Mutations in an antibody Fv against the ribonuclease VapC

The target was ribonuclease VapC from Microbacteriaceae: MIIVDTNVWSESLRPQPDQAVLAWLREQHREAHLAVTTVHELQFGVLNMPEGARKESLERAVSRMLVQLAPRVISYDYAAAIAHAELRHHARETGRAISSEDGQILAIAALNGASIATRNVRDFDGFGVPIVNPWEAS

The starting Fv, with heavy (HC) and light (LC) chains each numbered sequentially: VH: QVQLQQSGAELVKPGASVKLSCKASGYTSPADVMNWVRQRPEQGLEWIGWISLYYGNTQYNEKFKGKATLTTDTSSSTAYMQLSRLTSEDSAVYFCARQVPYPGMAYWGQGTLVTVSA VL: DIVMTQSPATLSVTPGDRVSLSCRASQSVLSSLHWYQQKSHESPRLLIKYASTLDSGIPSRFSGSGSGSDFTLSINSVEPEDVGVYYCQNVYSLPLTFGAGTKLELK

Predicted starting complex, target first:
């Protein structure tokens, strides 16, 4: 199981996506999952766009993507909340900053024994979850 | 404190399967994973894979896919590793190691010696 | 797979010596590297986590440094009970890989 961060999924929605990232997503198709946090971030990102044809086009693309990915969404449940609290405590003890969104993704990944695919490797490093950067995977 | 008790030594013939156990006692977190590590005679440590203790999700070193199968029984706080189609190259000490939240394999079992002999 | 290369393979020392053990990763692991000690006929023991943080109960004579691909375990005054094999481990990406170990022995 690989929890794929928002920036990796977002790459597939760009006008000129990195072809290595797209190939990586296809290769990992059976293992690729996403935290419910990523659903929130993708939807919020679309809602924040200026009204117009670009927003409408991206809204349809994100909606279709989320329907296809629905069986692979991992919820932030009771156990994830406990794991997230332990993660936040560890971050404070070691002087590390972590955003609420990254903390949720890390907690979900840790709880599921998963790795994280992300471009932002430094934001996730040091929290006990293995990392892969699809931009550098080949 | 987490303590890990592994099952006893195994002497088996080539081609057989063996199921090793690792029972945890003490305080645990839902984010804990159980690692399995092989150490062949006079050699270093090899990571076999891990299993999440809460959901039973697994990660395998590709080298051990098809050889090792990891399972867990949360009601007994026990993790299992089945080794299949054993050969003399599988003769080793097998450790379980519990990774507590952040970080590392902090708690190790005593190891289980598996000897594959014709 | 990330290959972890440890050197030297064996280090012979006198009690009181300051020693340094090297671990090099084949690609950057940032700070996601652990160090373990294994004494004869024992299970490995976690010494240092994330390159530089001592695990609970580890004597302060042990220290770790480095980031990226080059890491060092230091013992500032070796004691006889430090005899054993020291392993580094990549915990940055799967598979989790160990180095071949450095054997610390007394002269």

Every structure and every mutational effect described here came from computational prediction, not from measurement.

Candidate 1. HC S52N changed a CDR-H2 serine that lay against target Asn112, and LC V29I changed a CDR-L1 valine that only grazed target Asp125. As far as predicted binding went, the pair was severely detrimental. No reliable pose emerged, so there were no new contacts to inspect. Crowding near target Asn112 was a possible cause.

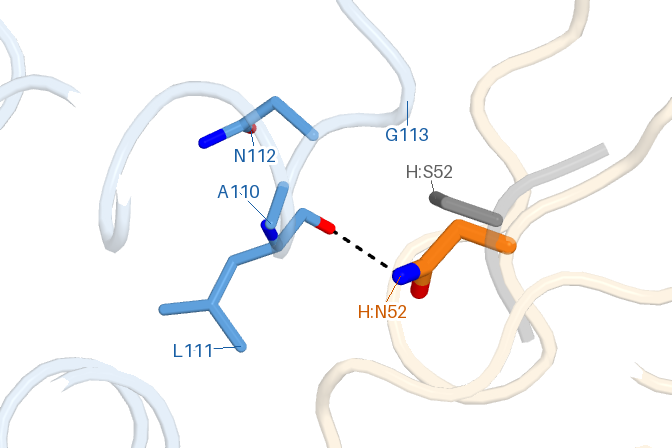
HC S52N beside target Leu111, Asn112 and Gly113, with the old side chain gray, the new one orange and target residues blue. Throughout, dashed lines are the polar contacts of just the one model drawn; the text counts only contacts that most of the models share.

Candidate 2. HC S29K replaced a CDR-H1 serine hydrogen-bonded to target Glu86, while HC S52K again replaced the serine against target Asn112. Applied to the starting Fv, these mutations yielded a far looser predicted binder. The complex could not be modeled with confidence. Lysine might have paired with target Glu86, but its length may have been hard to accommodate at either site.

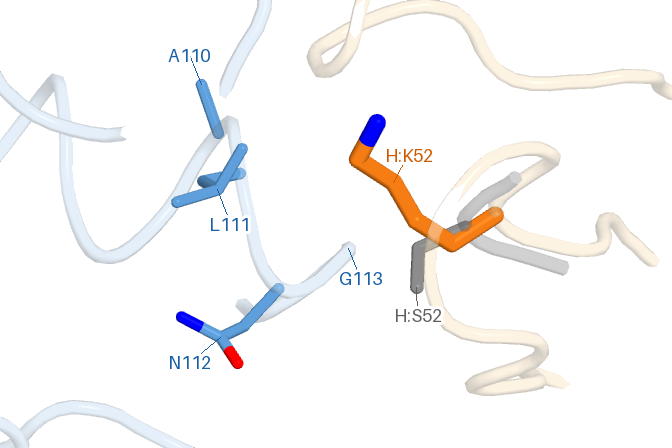
HC S52K near target Ala110, Leu111, Asn112 and Gly113.

Candidate 3. HC S52A removed the hydroxyl next to target Asn112, and LC S32E replaced a CDR-L1 serine hydrogen-bonded to target Asp125. With both in place, predicted binding rose, and this became the running best. HC Ala52 kept the contact with target Asn112, suggesting that the hydroxyl was dispensable. LC Glu32 lay against target Asp125 and hydrogen-bonded to the backbone of target Gly126. Neighboring carboxylates normally repel, so the backbone bond or the alanine may have outweighed that cost.

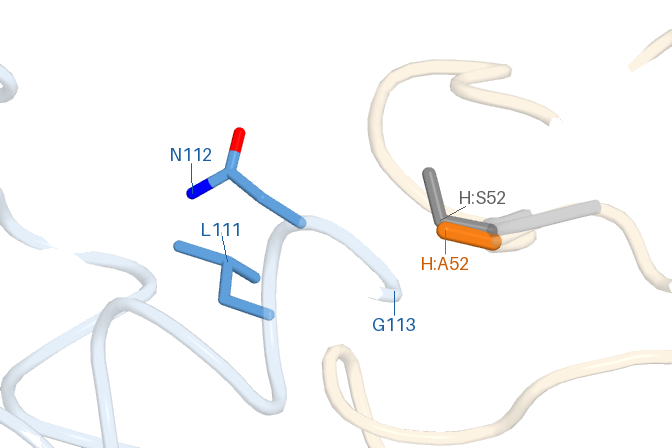
HC S52A with target Leu111, Asn112 and Gly113.

Candidate 4. HC A31F and HC A52Q enlarged alanines that touched target Ala110 and Asn112, respectively. The computed effect on binding was unfavorable. HC Phe31 spread over target Ala83, Glu86, Leu87 and Ala110, and HC Gln52 contacted target Leu111 through Gly113, bonding to the Leu111 backbone. However, HC Pro101 lost a backbone hydrogen bond to target Gly128. The added bulk may have shifted the Fv enough to cost more than the new contacts returned.

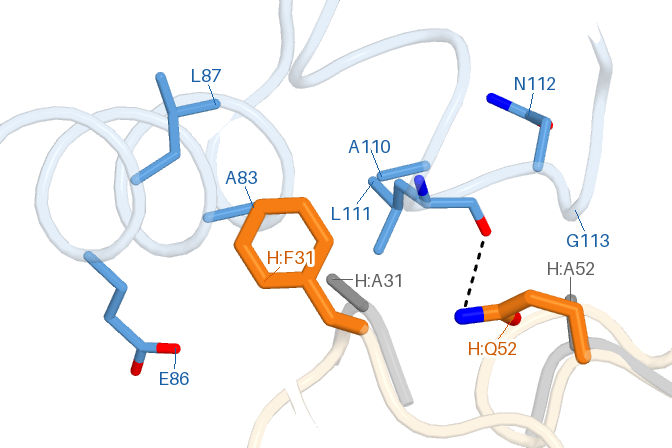
HC A31F and HC A52Q among target Ala83, Glu86, Leu87 and Ala110 through Gly113.

Candidate 5. LC V29I altered a valine that now had no persistent target contact, and LC L30F altered a leucine resting on target Val121 and Asp125. The pair appeared to have essentially no effect on predicted binding and was not kept. LC Ile29 stayed clear of the target, while LC Phe30 kept target Val121 and traded Asp125 for Arg122, apparently an even exchange. That LC V29I was tolerated here pointed to HC S52N as the likelier problem in candidate 1.

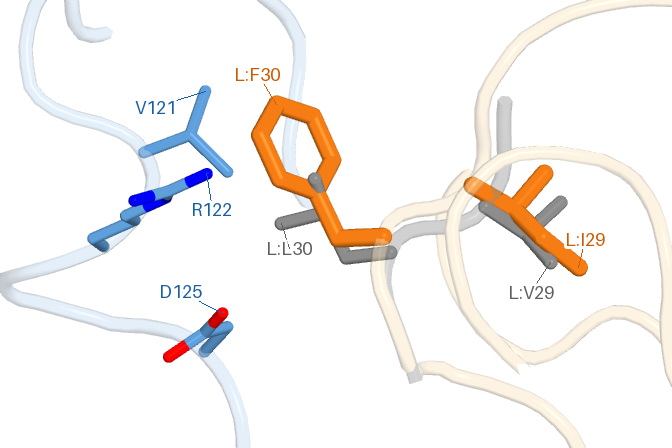
LC L30F and LC V29I near target Val121, Arg122 and Asp125.

Candidate 6. HC P30M replaced a CDR-H1 proline against target Ile82, and HC Y102D replaced the CDR-H3 tyrosine lying across target Glu86, Leu87, His90 and Phe127. Modeling suggested that the binder lost much of its affinity, and it gave no dependable pose. Aspartate would remove a broad aromatic surface and bring negative charge toward target Glu86, a plausible explanation, although losing the rigid proline could also have contributed.

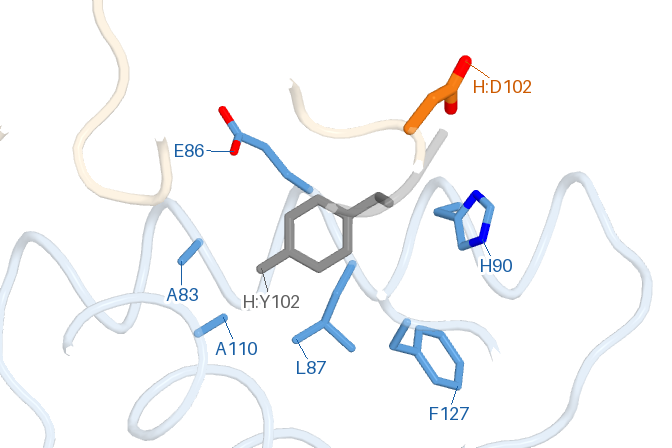
HC Y102D laid onto the earlier design's pose, with target Glu86, Leu87, His90 and Phe127.

Candidate 7. HC S29D changed the serine bonded to target Glu86. LC Y92F took the hydroxyl from a CDR-L3 tyrosine that met target Ile131 through both packing and a backbone hydrogen bond. For predicted binding, the combination was strongly detrimental, with no trustworthy pose. Phenylalanine could in principle keep both interactions, so suspicion fell on the aspartate, which put an acid where serine had bonded to another acid.

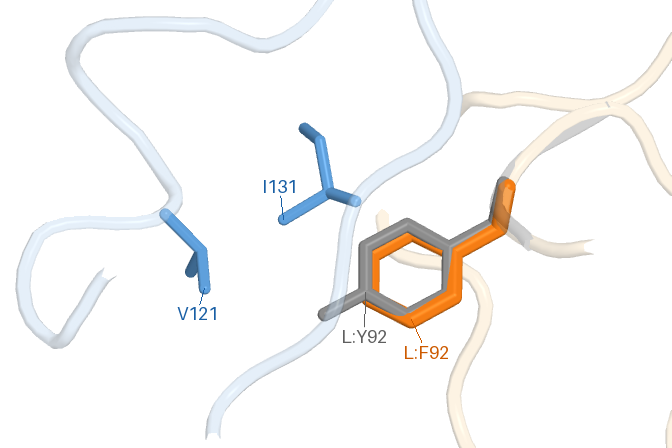
LC Y92F laid onto the earlier design's pose, beside target Val121 and Ile131.

Candidate 8. HC A31I enlarged the alanine on target Ala110, and HC Y55K replaced a CDR-H2 tyrosine that hydrogen-bonded to target Asp77 and touched target Leu111. These mutations yielded a tighter predicted binder, which became the running best. HC Ile31 covered target Ala83, Leu87 and Ala110, a nonpolar helical patch well suited to an aliphatic side chain. HC Lys55 formed a salt bridge with target Asp77 while lying along target Leu111 and Asn112. Either change, or both, could have supplied the gain.

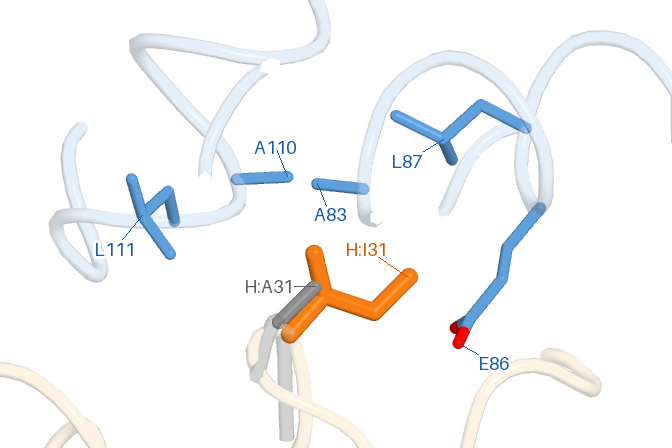
HC A31I with target Ala83, Glu86, Leu87, Ala110 and Leu111.

Candidate 9. HC I31Q put an amide in place of the isoleucine on target Ala83, Leu87 and Ala110, and LC E32N shortened the glutamate that touched target Asp125 and bonded to Gly126. With these in place, predicted binding fell. HC Gln31 bonded to target Glu86 but gave up Leu87 and Ala110. Nearby, HC Tyr27 and HC Ser29 lost their bonds to target Glu86, and HC Pro30 left target Ile82. LC Asn32 bonded to target Asp125 but no longer to Gly126. Relieving the charge clash apparently did not repay these losses.

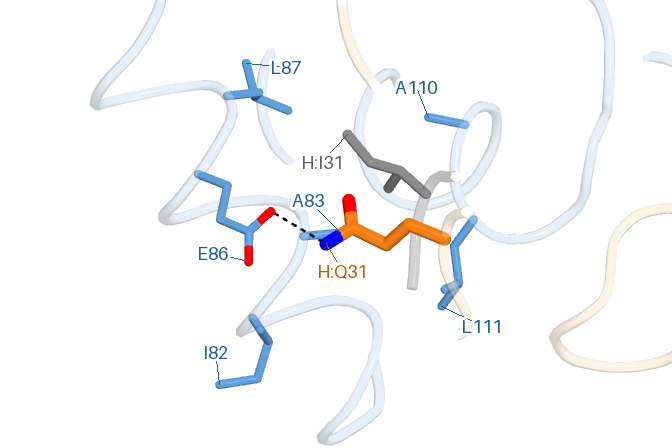
HC I31Q near target Ile82, Ala83, Glu86, Leu87 and Ala110.

Candidate 10. HC I31L swapped the isoleucine on that same patch for its isomer, and HC P103I replaced a CDR-H3 proline with no lasting target contact. The computed effect on binding was about nil, and the running best stood. HC Leu31 kept target Ala83 and Ala110 but touched Glu86 instead of Leu87, and HC Ile103 remained off the target. The neighboring CDR-H1 contacts lost in candidate 9 disappeared again, but HC Tyr102 gained a hydrogen bond to target Glu86, perhaps compensating.

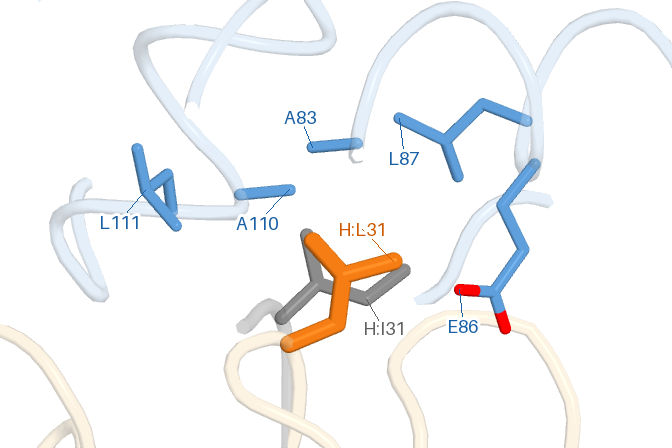
HC I31L with target Ala83, Glu86, Leu87 and Ala110.

Candidate 11. HC Y27V removed a CDR-H1 tyrosine bonded to target Glu86. LC Y50Q replaced a CDR-L2 tyrosine that rested on target Gly126 and bonded to the backbone of target Gly128. The mutations appeared to leave predicted binding about unchanged and were not carried forward. HC Val27 made no stable contact and LC Gln50 only brushed target Gly126, so the tyrosines' interactions were probably worth less than they looked.

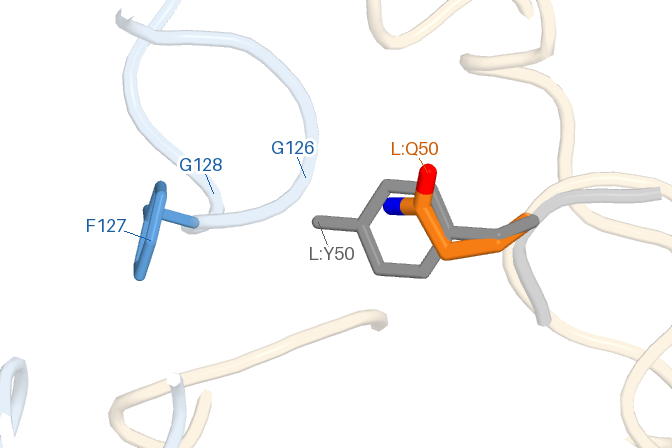
LC Y50Q beside target Gly126, Phe127 and Gly128.

Candidate 12. HC P101T and HC P103E replaced the prolines flanking HC Tyr102, of which the first grazed target Glu86 and the second had no regular contact. Modeling suggested that the binder gained affinity, making this the running best. HC Thr101 settled against target Ala110, Gly128 and Val129, and HC Tyr102 gained a backbone hydrogen bond with target Phe127. HC Glu103 stayed off the target. Removing the prolines may have let CDR-H3 fit the target loop more closely, despite the loss of bonds from HC Tyr27 to target Glu86 and from HC Gln99 to target Gly128.

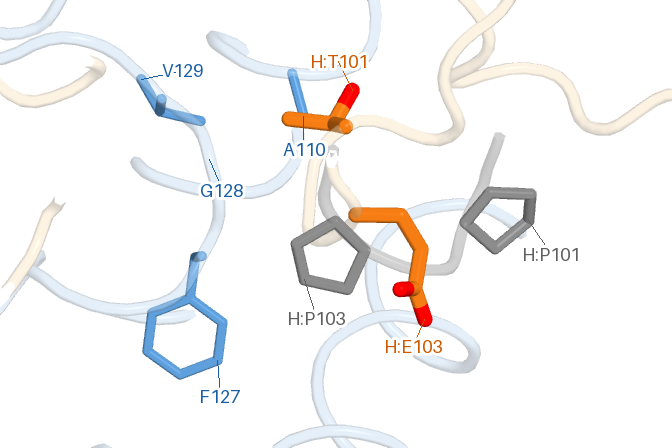
HC P101T and HC P103E, with the old binder laid onto the new pose, near target Ala110 and Phe127 through Val129.

Candidate 13. HC Y27N changed a tyrosine now only skimming target Glu86, and LC E32Y changed the glutamate against target Asp125 and Gly126. As far as predicted binding went, the pair was detrimental. HC Asn27 held no contact. LC Tyr32 bonded to the backbones of target Phe124 and Gly126 and lay against target Asp125, Gly126 and Ile131. With the charge clash gone and interactions added, the contacts did not explain the decline.

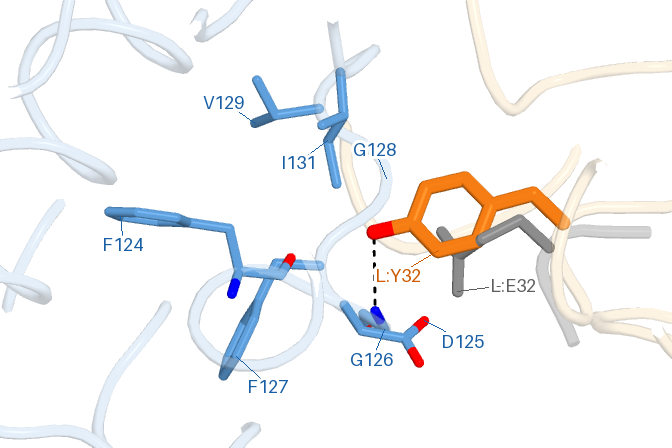
LC E32Y among target Phe124, Asp125, Gly126 and Ile131.

Candidate 14. HC W50Y replaced a CDR-H2 tryptophan that covered target Gly113 and Pro130 and bonded to the Gly113 backbone. LC L94Y replaced a CDR-L3 leucine also touching target Pro130. Together they yielded a looser predicted binder. HC Tyr50 kept its interactions with target Gly113 but no longer reached Pro130. LC Tyr94 touched target Ser115 and Pro130 and also bonded to the Gly113 backbone. The larger indole, partnered by leucine, probably enclosed the target proline better.

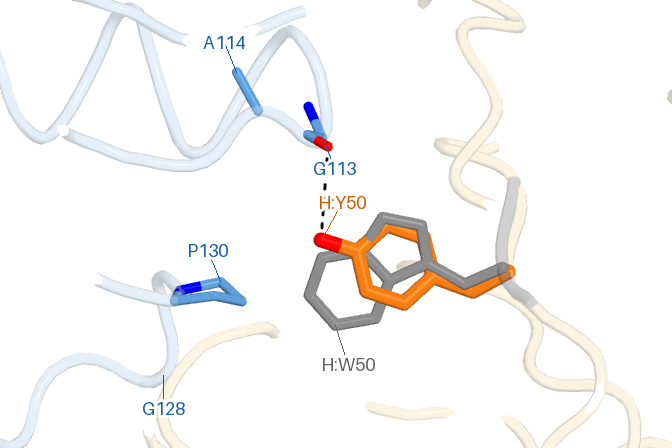
HC W50Y with target Gly113, Ala114, Gly128 and Pro130.

Candidate 15. HC I31Y replaced the isoleucine on target Ala83, Leu87 and Ala110, and HC T101N replaced the threonine on target Ala110, Gly128 and Val129. With both in place, predicted binding fell. HC Tyr31 bonded to target Glu86 and touched Ala83 and Leu111, while HC Asn101 merely grazed target Glu86. Both had left target Ala110, and HC Lys55 lost its salt bridge to target Asp77. New polar contacts probably could not replace the close nonpolar fit and the ion pair.

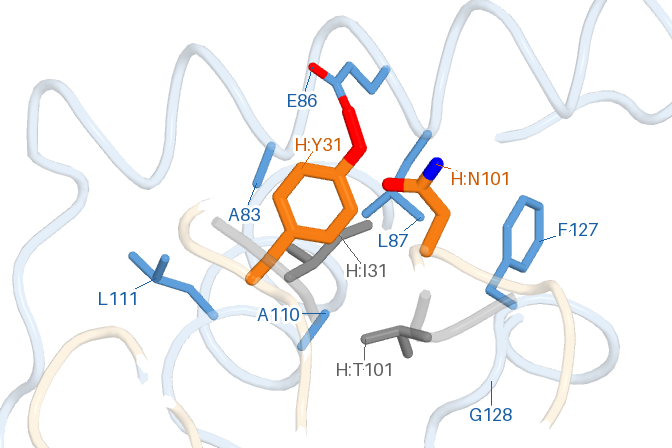
HC I31Y and HC T101N near target Ala83, Glu86, Leu87, Ala110, Leu111 and Gly128.

Candidate 12 was the overall best, with a confidently modeled interface and predicted binding far better than the start. It carried HC A31I, S52A, Y55K, P101T and P103E, together with LC S32E.

Its sequence was: VH: QVQLQQSGAELVKPGASVKLSCKASGYTSPIDVMNWVRQRPEQGLEWIGWIALYKGNTQYNEKFKGKATLTTDTSSSTAYMQLSRLTSEDSAVYFCARQVTYEGMAYWGQGTLVTVSA VL: DIVMTQSPATLSVTPGDRVSLSCRASQSVLSELHWYQQKSHESPRLLIKYASTLDSGIPSRFSGSGSGSDFTLSINSVEPEDVGVYYCQNVYSLPLTFGAGTKLELK

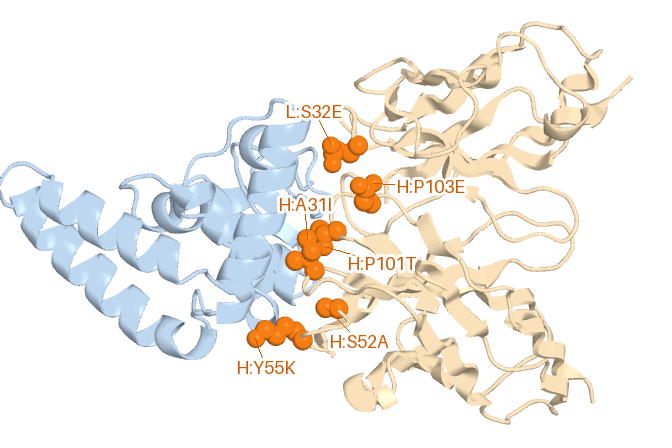
The whole final complex, with the target pale blue, the binder pale orange and side chains that differ from the start as orange spheres.

Because mutations came in pairs, preferences at single positions remained inferences. On the target's helices, the predictions favored a medium aliphatic side chain, isoleucine or leucine, at HC 31 over Ala83 and Ala110. They also favored alanine at HC 52 near target Asn112 and lysine at HC 55 opposite target Asp77. In CDR-H3 they favored compact threonine at HC 101 against target Ala110 and Val129, and keeping HC Tyr102 across target Leu87, His90 and Phe127.

Along the target's loops, the best models kept HC Trp50 and LC Leu94 around Pro130, with hydrogen bonds to exposed target backbone from HC Trp50, Asn57 and Gln59 and from LC Glu32 and Tyr92. LC 30, LC 50 and HC 103 seemed more permissive. The predictions argued against anything larger than serine at HC 52, aromatic or polar residues at HC 31, and replacing HC Ser29 or HC Tyr102 with charged residues, especially acids that would face target Glu86.